# Designing a minibinder against a Thermococcaceae HEPN domain-containing protein

Target, a HEPN domain-containing protein from Thermococcaceae (possibly one domain of it): MFESSEYERWIKQAERTLQSAERDLQHKDYEWASFKAQQASELAMKAITRALGIILTGHSITKLLKALEEKGIKVPPELYDMAMELDRNYITSRYPLAYSEGSPYEYYSEEIARKLINYSRELIEFAKKIALQKLEENEND

Starting design, a 92-residue minibinder: MSAEELRAFLEAVVERLRRGFPDDEEIQALLREFAERSREVLPEDEGGRILREYAAIVARLAERGMPRDEIFDILEDIIDGLEVVAERARRR

Modelled complex:
């Protein structure tokens, strides 16, 4: 059973977080835009898993997608590539230890941030598609 | 070595880290080996590229000292990704 009120709580925050990432992009805060793209994606995937009663902790978007597949949801293979990229950037956008020298902000560009924001948008759209399908299933059964 | 064998190798490393205070040099050597084997074993597609880059990050963290809380997160992410890549290989 799909809990629409739980879905709404999480997806609304995912959309707000993506909007914040887009403002960071405009202000050339590329590492923060990239980090928030991961955060928005995580919230979007949790909107579905939480509405299905699946409780997973942590930041891994890849693990969340696997949990959806285990529930019979078809996940396009390219979303896993996007998830793995976003998961990597959760670490590299914030931790200087990921680099032999310098700080994360020095390694992030408009191109990288824009790509990750686009990935996040794709995951939010995927979540919305799944939510519509699940809400239709609730009404038909 | 396959992506599935890489995943098993990394899971064993995580289990050792979880059980206590392994020798830092031993863990560093294991993670460097993982990164090296990742360059050789992972496919040339997008998933393989992402995981090779992630493995390189692990090697750098091993050389510079590893924050325990963050290393588990990183290693679990890689394990999840290796499962994806291994599944793709089985379907080919």
């Amino acid at each position: 059973m799909f809990e629409s009120s739980e879905y709404e709580r999480w997806i609304k925050q995912a959309e707000r977080t993506l909007q914040s990432a887009e403002r960071d992009l405009q202000h050339k805060d590329y590492e923060w835009a990239s980090f928030k793209a991961q955060q928005a994606s995580e919230l979007a995937m949790k909107a579905i898993t939480r509405a299905l009663g699946i409780i997973l902790t942590g930041h891994s978007i890849t693990k969340l997608l696997k949990a959806l597949e285990e529930k019979g949801i078809k996940v396009p293979p390219e979303l896993y590539d996007m998830a793995m990229e976003l998961d990597r950037n959760y670490i590299t956008s914030r931790y200087p230890l990921a680099y032999s020298e310098g700080s994360p902000y020095e390694y992030y560009s408009e191109e990288i941030a824009r790509k990750l924001i686009n990935y996040s948008r794709e995951l939010i759209e995927f979540a919305k598609k799944i939510a519509l399908q699940k809400l239709e299933e609730n009404e038909n059964d | 070595m396959s992506a599935e064998e890489l995943r098993a190798f990394l899971e064993a490393v995580v289990e050792r880290l979880r059980r206590g205070f392994p020798d830092d040099e031993e863990i560093q050597a294991l993670l460097r080996e993982f990164a090296e084997r990742s360059r050789e074993v992972l496919p040339e597609d997008e998933g393989g590229r992402i995981l090779r880059e992630y493995a390189a990050i692990v090697a750098r963290l091993a050389e510079r000292g590893m924050p325990r809380d963050e290393i588990f997160d990183i290693l679990e992410d890689i394990i999840d990704g290796l499962e994806v890549v291994a599944e793709r290989a089985r379907r080919r």

The site is mostly helical. Binder helix 3 runs from target D81, M84, E85 and R88 toward target L97 and S100, while helix 4 meets target H59, K63, K66, Y80 and I91. All structures and outcomes here come from computer prediction, not from an assay. Each variant is built on the best design so far and compared with it, and its mutations are kept only if it scores above that design.

## Helix 3 and the neighboring start of helix 4

The variant I50T, Y54M, R64Q scores below the starting design. Binder I50 lies against target D81, M84 and E85, whereas T50 touches M84 and R88. Binder M54 gives up the tyrosine's contact with target D87, and Q64 keeps target L97 but loses S100. The salt bridge from binder R49 to target E85 also goes, so the cost may be spread along helix 3.

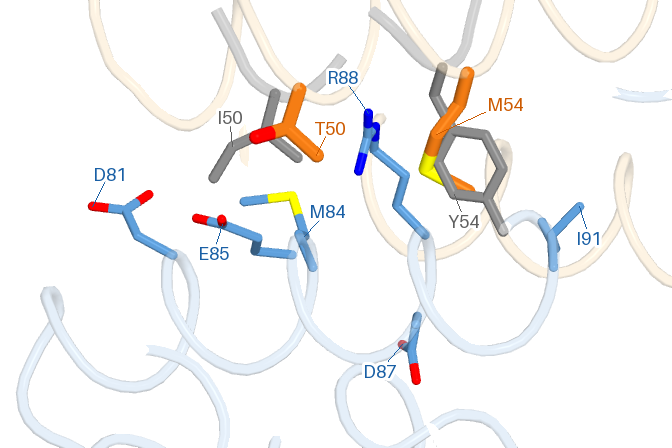
I50T and Y54M near target M84, D87 and R88, with old side chains gray, new ones orange and target residues blue. These views use one predicted model apiece and draw its polar contacts as dashes; only those that persist from model to model count as bonds in the text.

Y54Q, E70V and I74F leave computed binding about level. Binder Q54 retains target R88 but not D87, V70 loses a hydrogen bond to target Y95, and F74 rests on target I91 as isoleucine did. New contacts elsewhere, including binder M66 against target L97, may offset the losses.

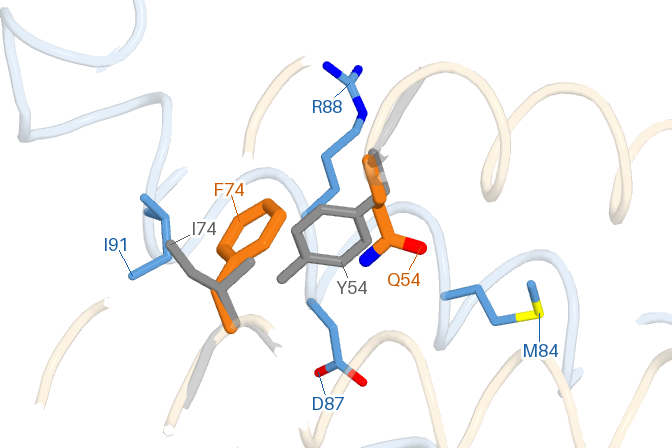
Y54Q and I74F beside target D87, R88 and I91.

With Y54M and E70D, the prediction is essentially unchanged. Methionine again touches target R88 without D87, and the shorter acid at binder position 70 hardly reaches target Y95. Binder R64 and M66 gain contacts with target L97, which may compensate.

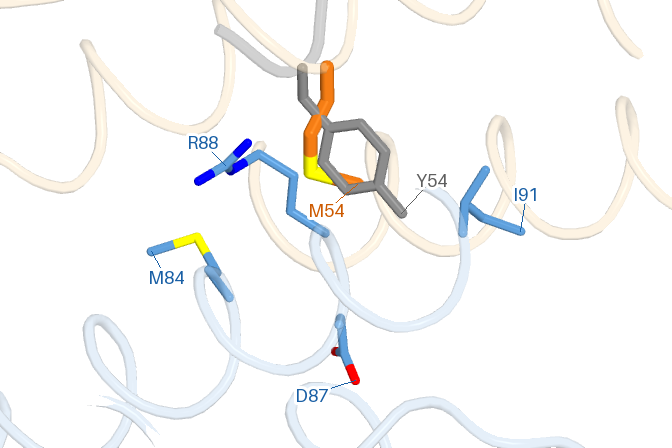
Y54M beside target M84, D87, R88 and I91.

E44S, Y54L and I74A bring a large predicted loss. Binder E44 is a loop residue with no stable partner, while Y54 covers target D87 and R88, and I74 covers target I91. Shrinking both plausibly removes central packing, but the variant cannot be placed reliably on the target, so its contacts are unknown.

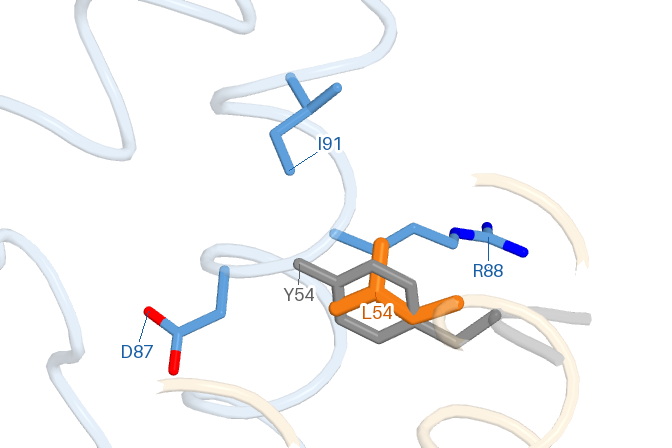
Y54L with target D87, R88 and I91.

## Around target Y80, D81 and E85

Computed binding goes down with E46Y, Y54S and V84E. Serine removes the ring at binder position 54, and glutamate puts a charge where binder V84 meets target Y80. Either could outweigh removing the acid of binder E46 from near target E85, though the modelled complex is too uncertain to tell.

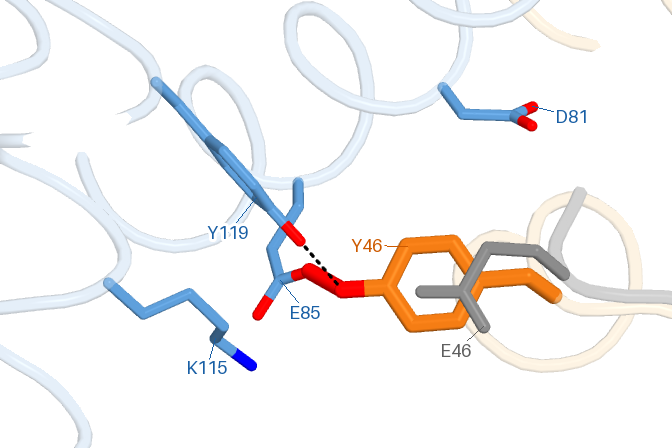
E46Y near target D81, E85, K115 and Y119.

The combination I50N, D73L, V84L is a poorer predicted binder. Polar asparagine replaces an isoleucine lying on target M84, and a larger side chain replaces the valine against target Y80. Binder D73 only grazes target H59 beforehand. No dependable arrangement emerges to show which change matters.

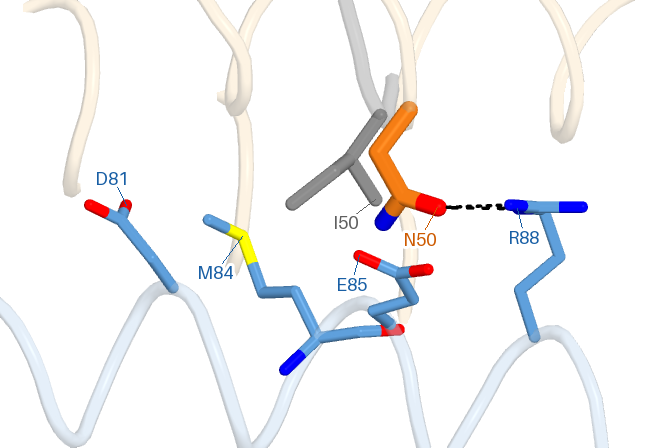
I50N among target D81, M84, E85 and R88.

R49Y, V84N and R88G score far below the starting design. Binder R49 and R88 originally form salt bridges with target E85 and D81, respectively, and binder R88 also hydrogen-bonds to the backbone of target P77. Losing both arginines and the nonpolar contact with target Y80 may unfasten this end, although the new placement is uncertain.

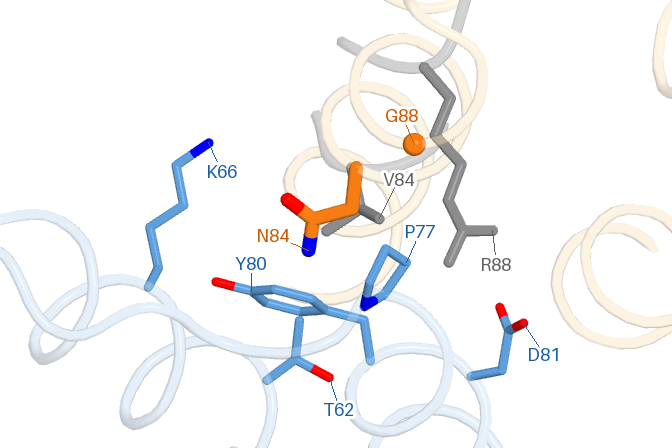
Binder V84N and R88G near target P77, Y80 and D81.

## The polar side chains along helix 3

R49A with R64F gives a predicted loss. Alanine cannot keep the salt bridge to target E85 and finds no other steady partner. Phenylalanine stays against target L97 but lacks the arginine's contact with target S100. Binder E46, E70 and D80 lose packing too, suggesting a wider loosening.

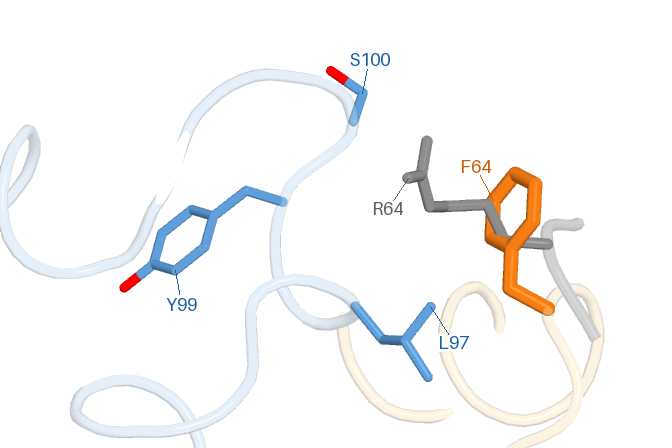
R64F beside target L97, Y99 and S100.

I50T with E53S gives a predicted gain, and both are kept. Binder T50 still meets target M84 and E85, though not D81. Binder E53 pairs with target R88 but sits near the like charge of target E85. Serine hydrogen-bonds to and rests against that arginine, probably with less repulsion. Binder R49 loses both its salt bridge and its proximity to positive target residues. Neither mutation can be credited alone.

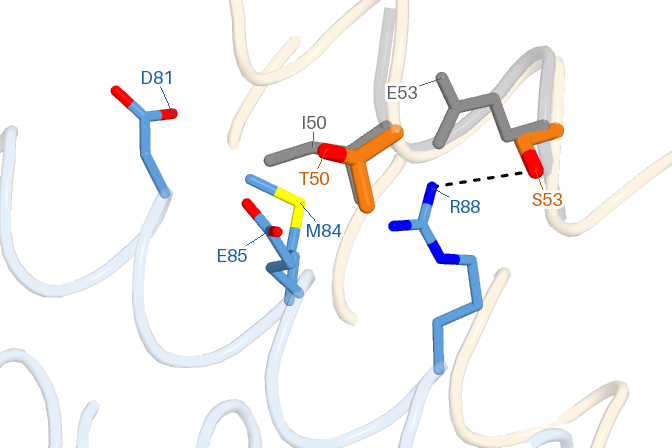
I50T and E53S facing target D81, M84, E85 and R88.

## The acidic face of helix 4 and its neighbors

E46S, E70R and D77L score below the best design so far. Binder S46 only brushes target D81, and R70 gains packing against target Y95. Binder L77 trades the aspartate's hydrogen bond to target H59 for contact with target S60 and D87, polar surroundings that may suit leucine poorly.

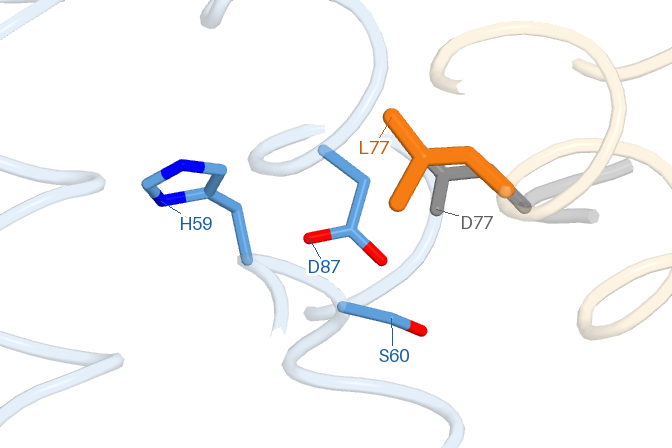
D77L near target H59, S60 and D87.

Y54T and D73L lower computed binding. In the best design so far, binder Y54 spans target D87, R88 and I91, whereas threonine scarcely reaches that arginine. Binder position 73 is marginal to target H59 either way, so the missing ring is the likelier cause.

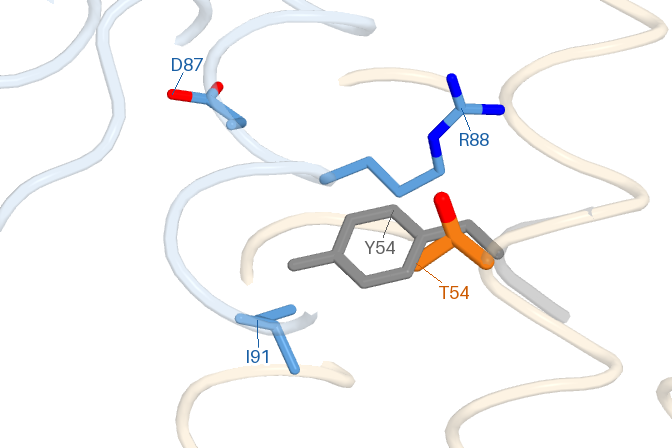
Y54T opposite target D87, R88 and I91.

L51T, D80L and R88L make a much poorer predicted binder. They replace the leucine against target M84 and remove the charges that pair with target K66 and D81. The resulting complex is too uncertain to interpret, but this is another large loss involving binder R88.

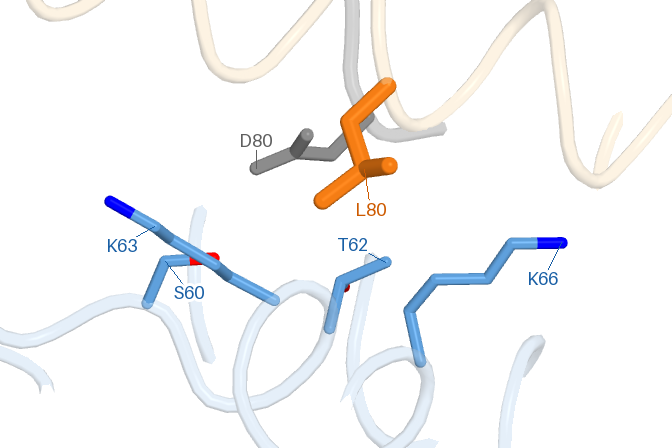
D80L near target S60, T62, K63 and K66.

The pair R60M, E70D scores below the best design so far. Binder M60 packs against target A98, which arginine only skims, and position 70 stays at the fringe of target Y95. Binder D77 loses packing with target H59, but these small shifts do not clearly explain the result.

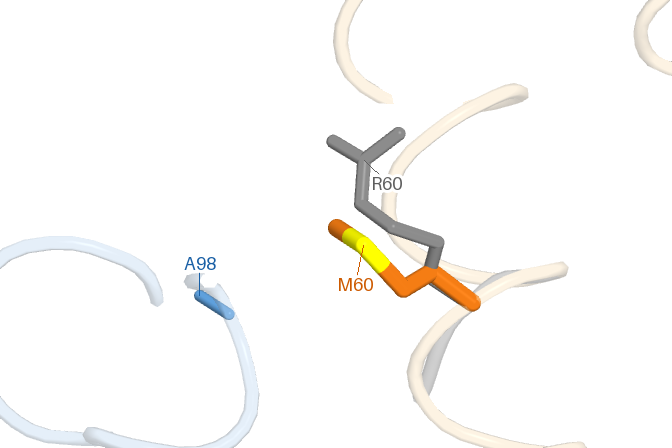
R60M beside target A98.

Computed binding goes up with R64Q, D80V and G81A, and all three carry forward. Binder Q64 keeps its packing on target L97 but loses the arginine's backbone hydrogen bonds. Binder V80 stays against target T62 and K63 while giving up the salt bridge to K66. The added methyl of binder A81 reaches target M84, and alanine generally stabilizes helices better than glycine. These effects, with new contacts from binder R60 to target A98 and Y99, may outweigh the lost polar bonds.

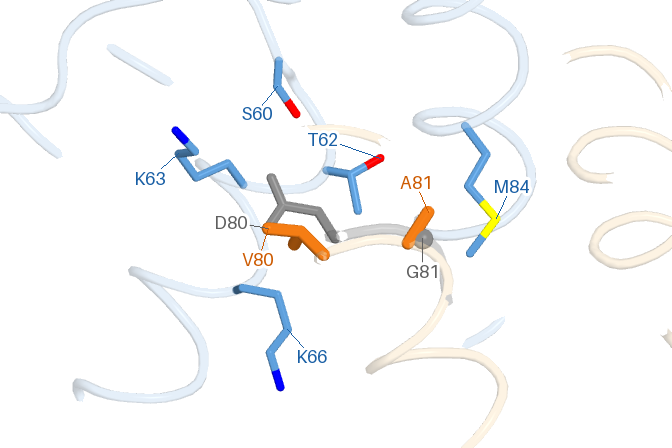
D80V and G81A with target T62, K63, K66 and M84.

Y54M and E70D, applied to this updated design, produce a predicted loss. Methionine again drops target D87, binder D70 has no stable partner, and binder S53 stops packing against target R88. The same pair is neutral in the starting design, so its effect evidently depends on the surrounding sequence.

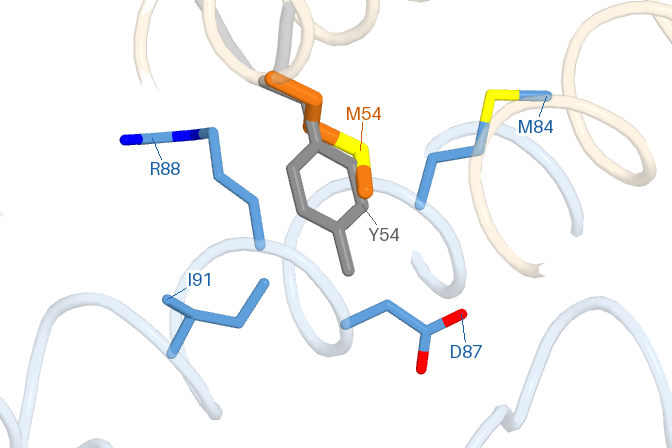
Y54M facing target M84, D87, R88 and I91.

## The supporting helices and the start of helix 3

R37K, V41A and I79V make a better predicted binder and are retained. Binder positions 37 and 41 in helix 2 and 79 in helix 4 have no steady target contact before or after. The effect may come from a shift in how the helices sit: binder G47 gains a backbone hydrogen bond to target D81, D77 a salt bridge to target K63, and V85 contact with target M84. Some packing on target T62 and K66 is lost.

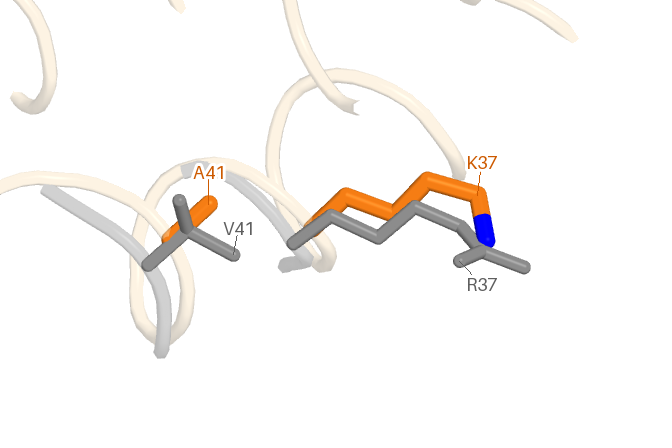
R37K and V41A, with no target residue close enough to be drawn.

L17M with E46P scores above the best design so far, and both are kept. Binder position 17, in helix 1, makes no lasting target contact either way. Binder P46 preserves packing against target D81 while removing a negative charge near target E85. That relief, and proline's fit at the start of a helix, could explain the gain. Binder Q64 also acquires a hydrogen bond to the backbone of target Y99.

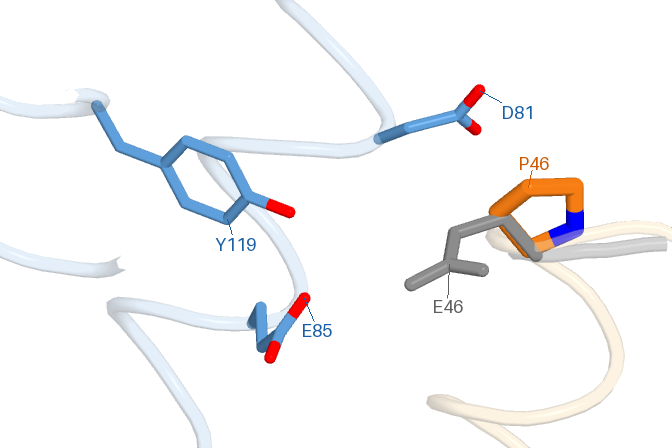
E46P near target D81, E85 and Y119.

## The interface as a whole

The best design overall carries L17M, R37K, V41A, E46P, I50T, E53S, R64Q, I79V, D80V and G81A. It scores far above the starting design, and its interface is predicted with confidence.

Final sequence: MSAEELRAFLEAVVERMRRGFPDDEEIQALLREFAEKSREALPEDPGGRTLRSYAAIVARLAEQGMPRDEIFDILEDIVVALEVVAERARRR

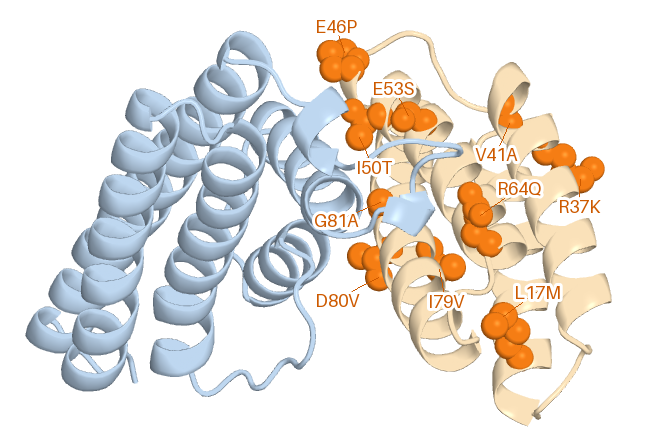
The final complex, with the target pale blue, the binder pale orange and side chains that differ from the start as orange spheres.

The predictions favor compact, mostly nonpolar side chains around target M84, supplied by binder T50, L51, A81, V84 and V85. Target R88 is held by a small hydrogen-bonding residue at binder position 53 and by packing from Y54 and I57, with binder I74 covering target I91 nearby. No variant replacing Y54 improves the prediction, although some tolerate it.

At one end, the favored design sets hydrophobic binder L61 and M66 against target L97, with binder R60 and Q64 hydrogen-bonding to the target backbone. At the other, binder R88 pairs with target D81, and binder E87 with target K66.

The predictions lean against acids at binder positions 46 and 53 near target E85, small residues at 54, polar residues at 84, and removal of binder R88. These preferences are inferred from mutations made in groups, and they can change with the rest of the binder, including positions that never touch the target.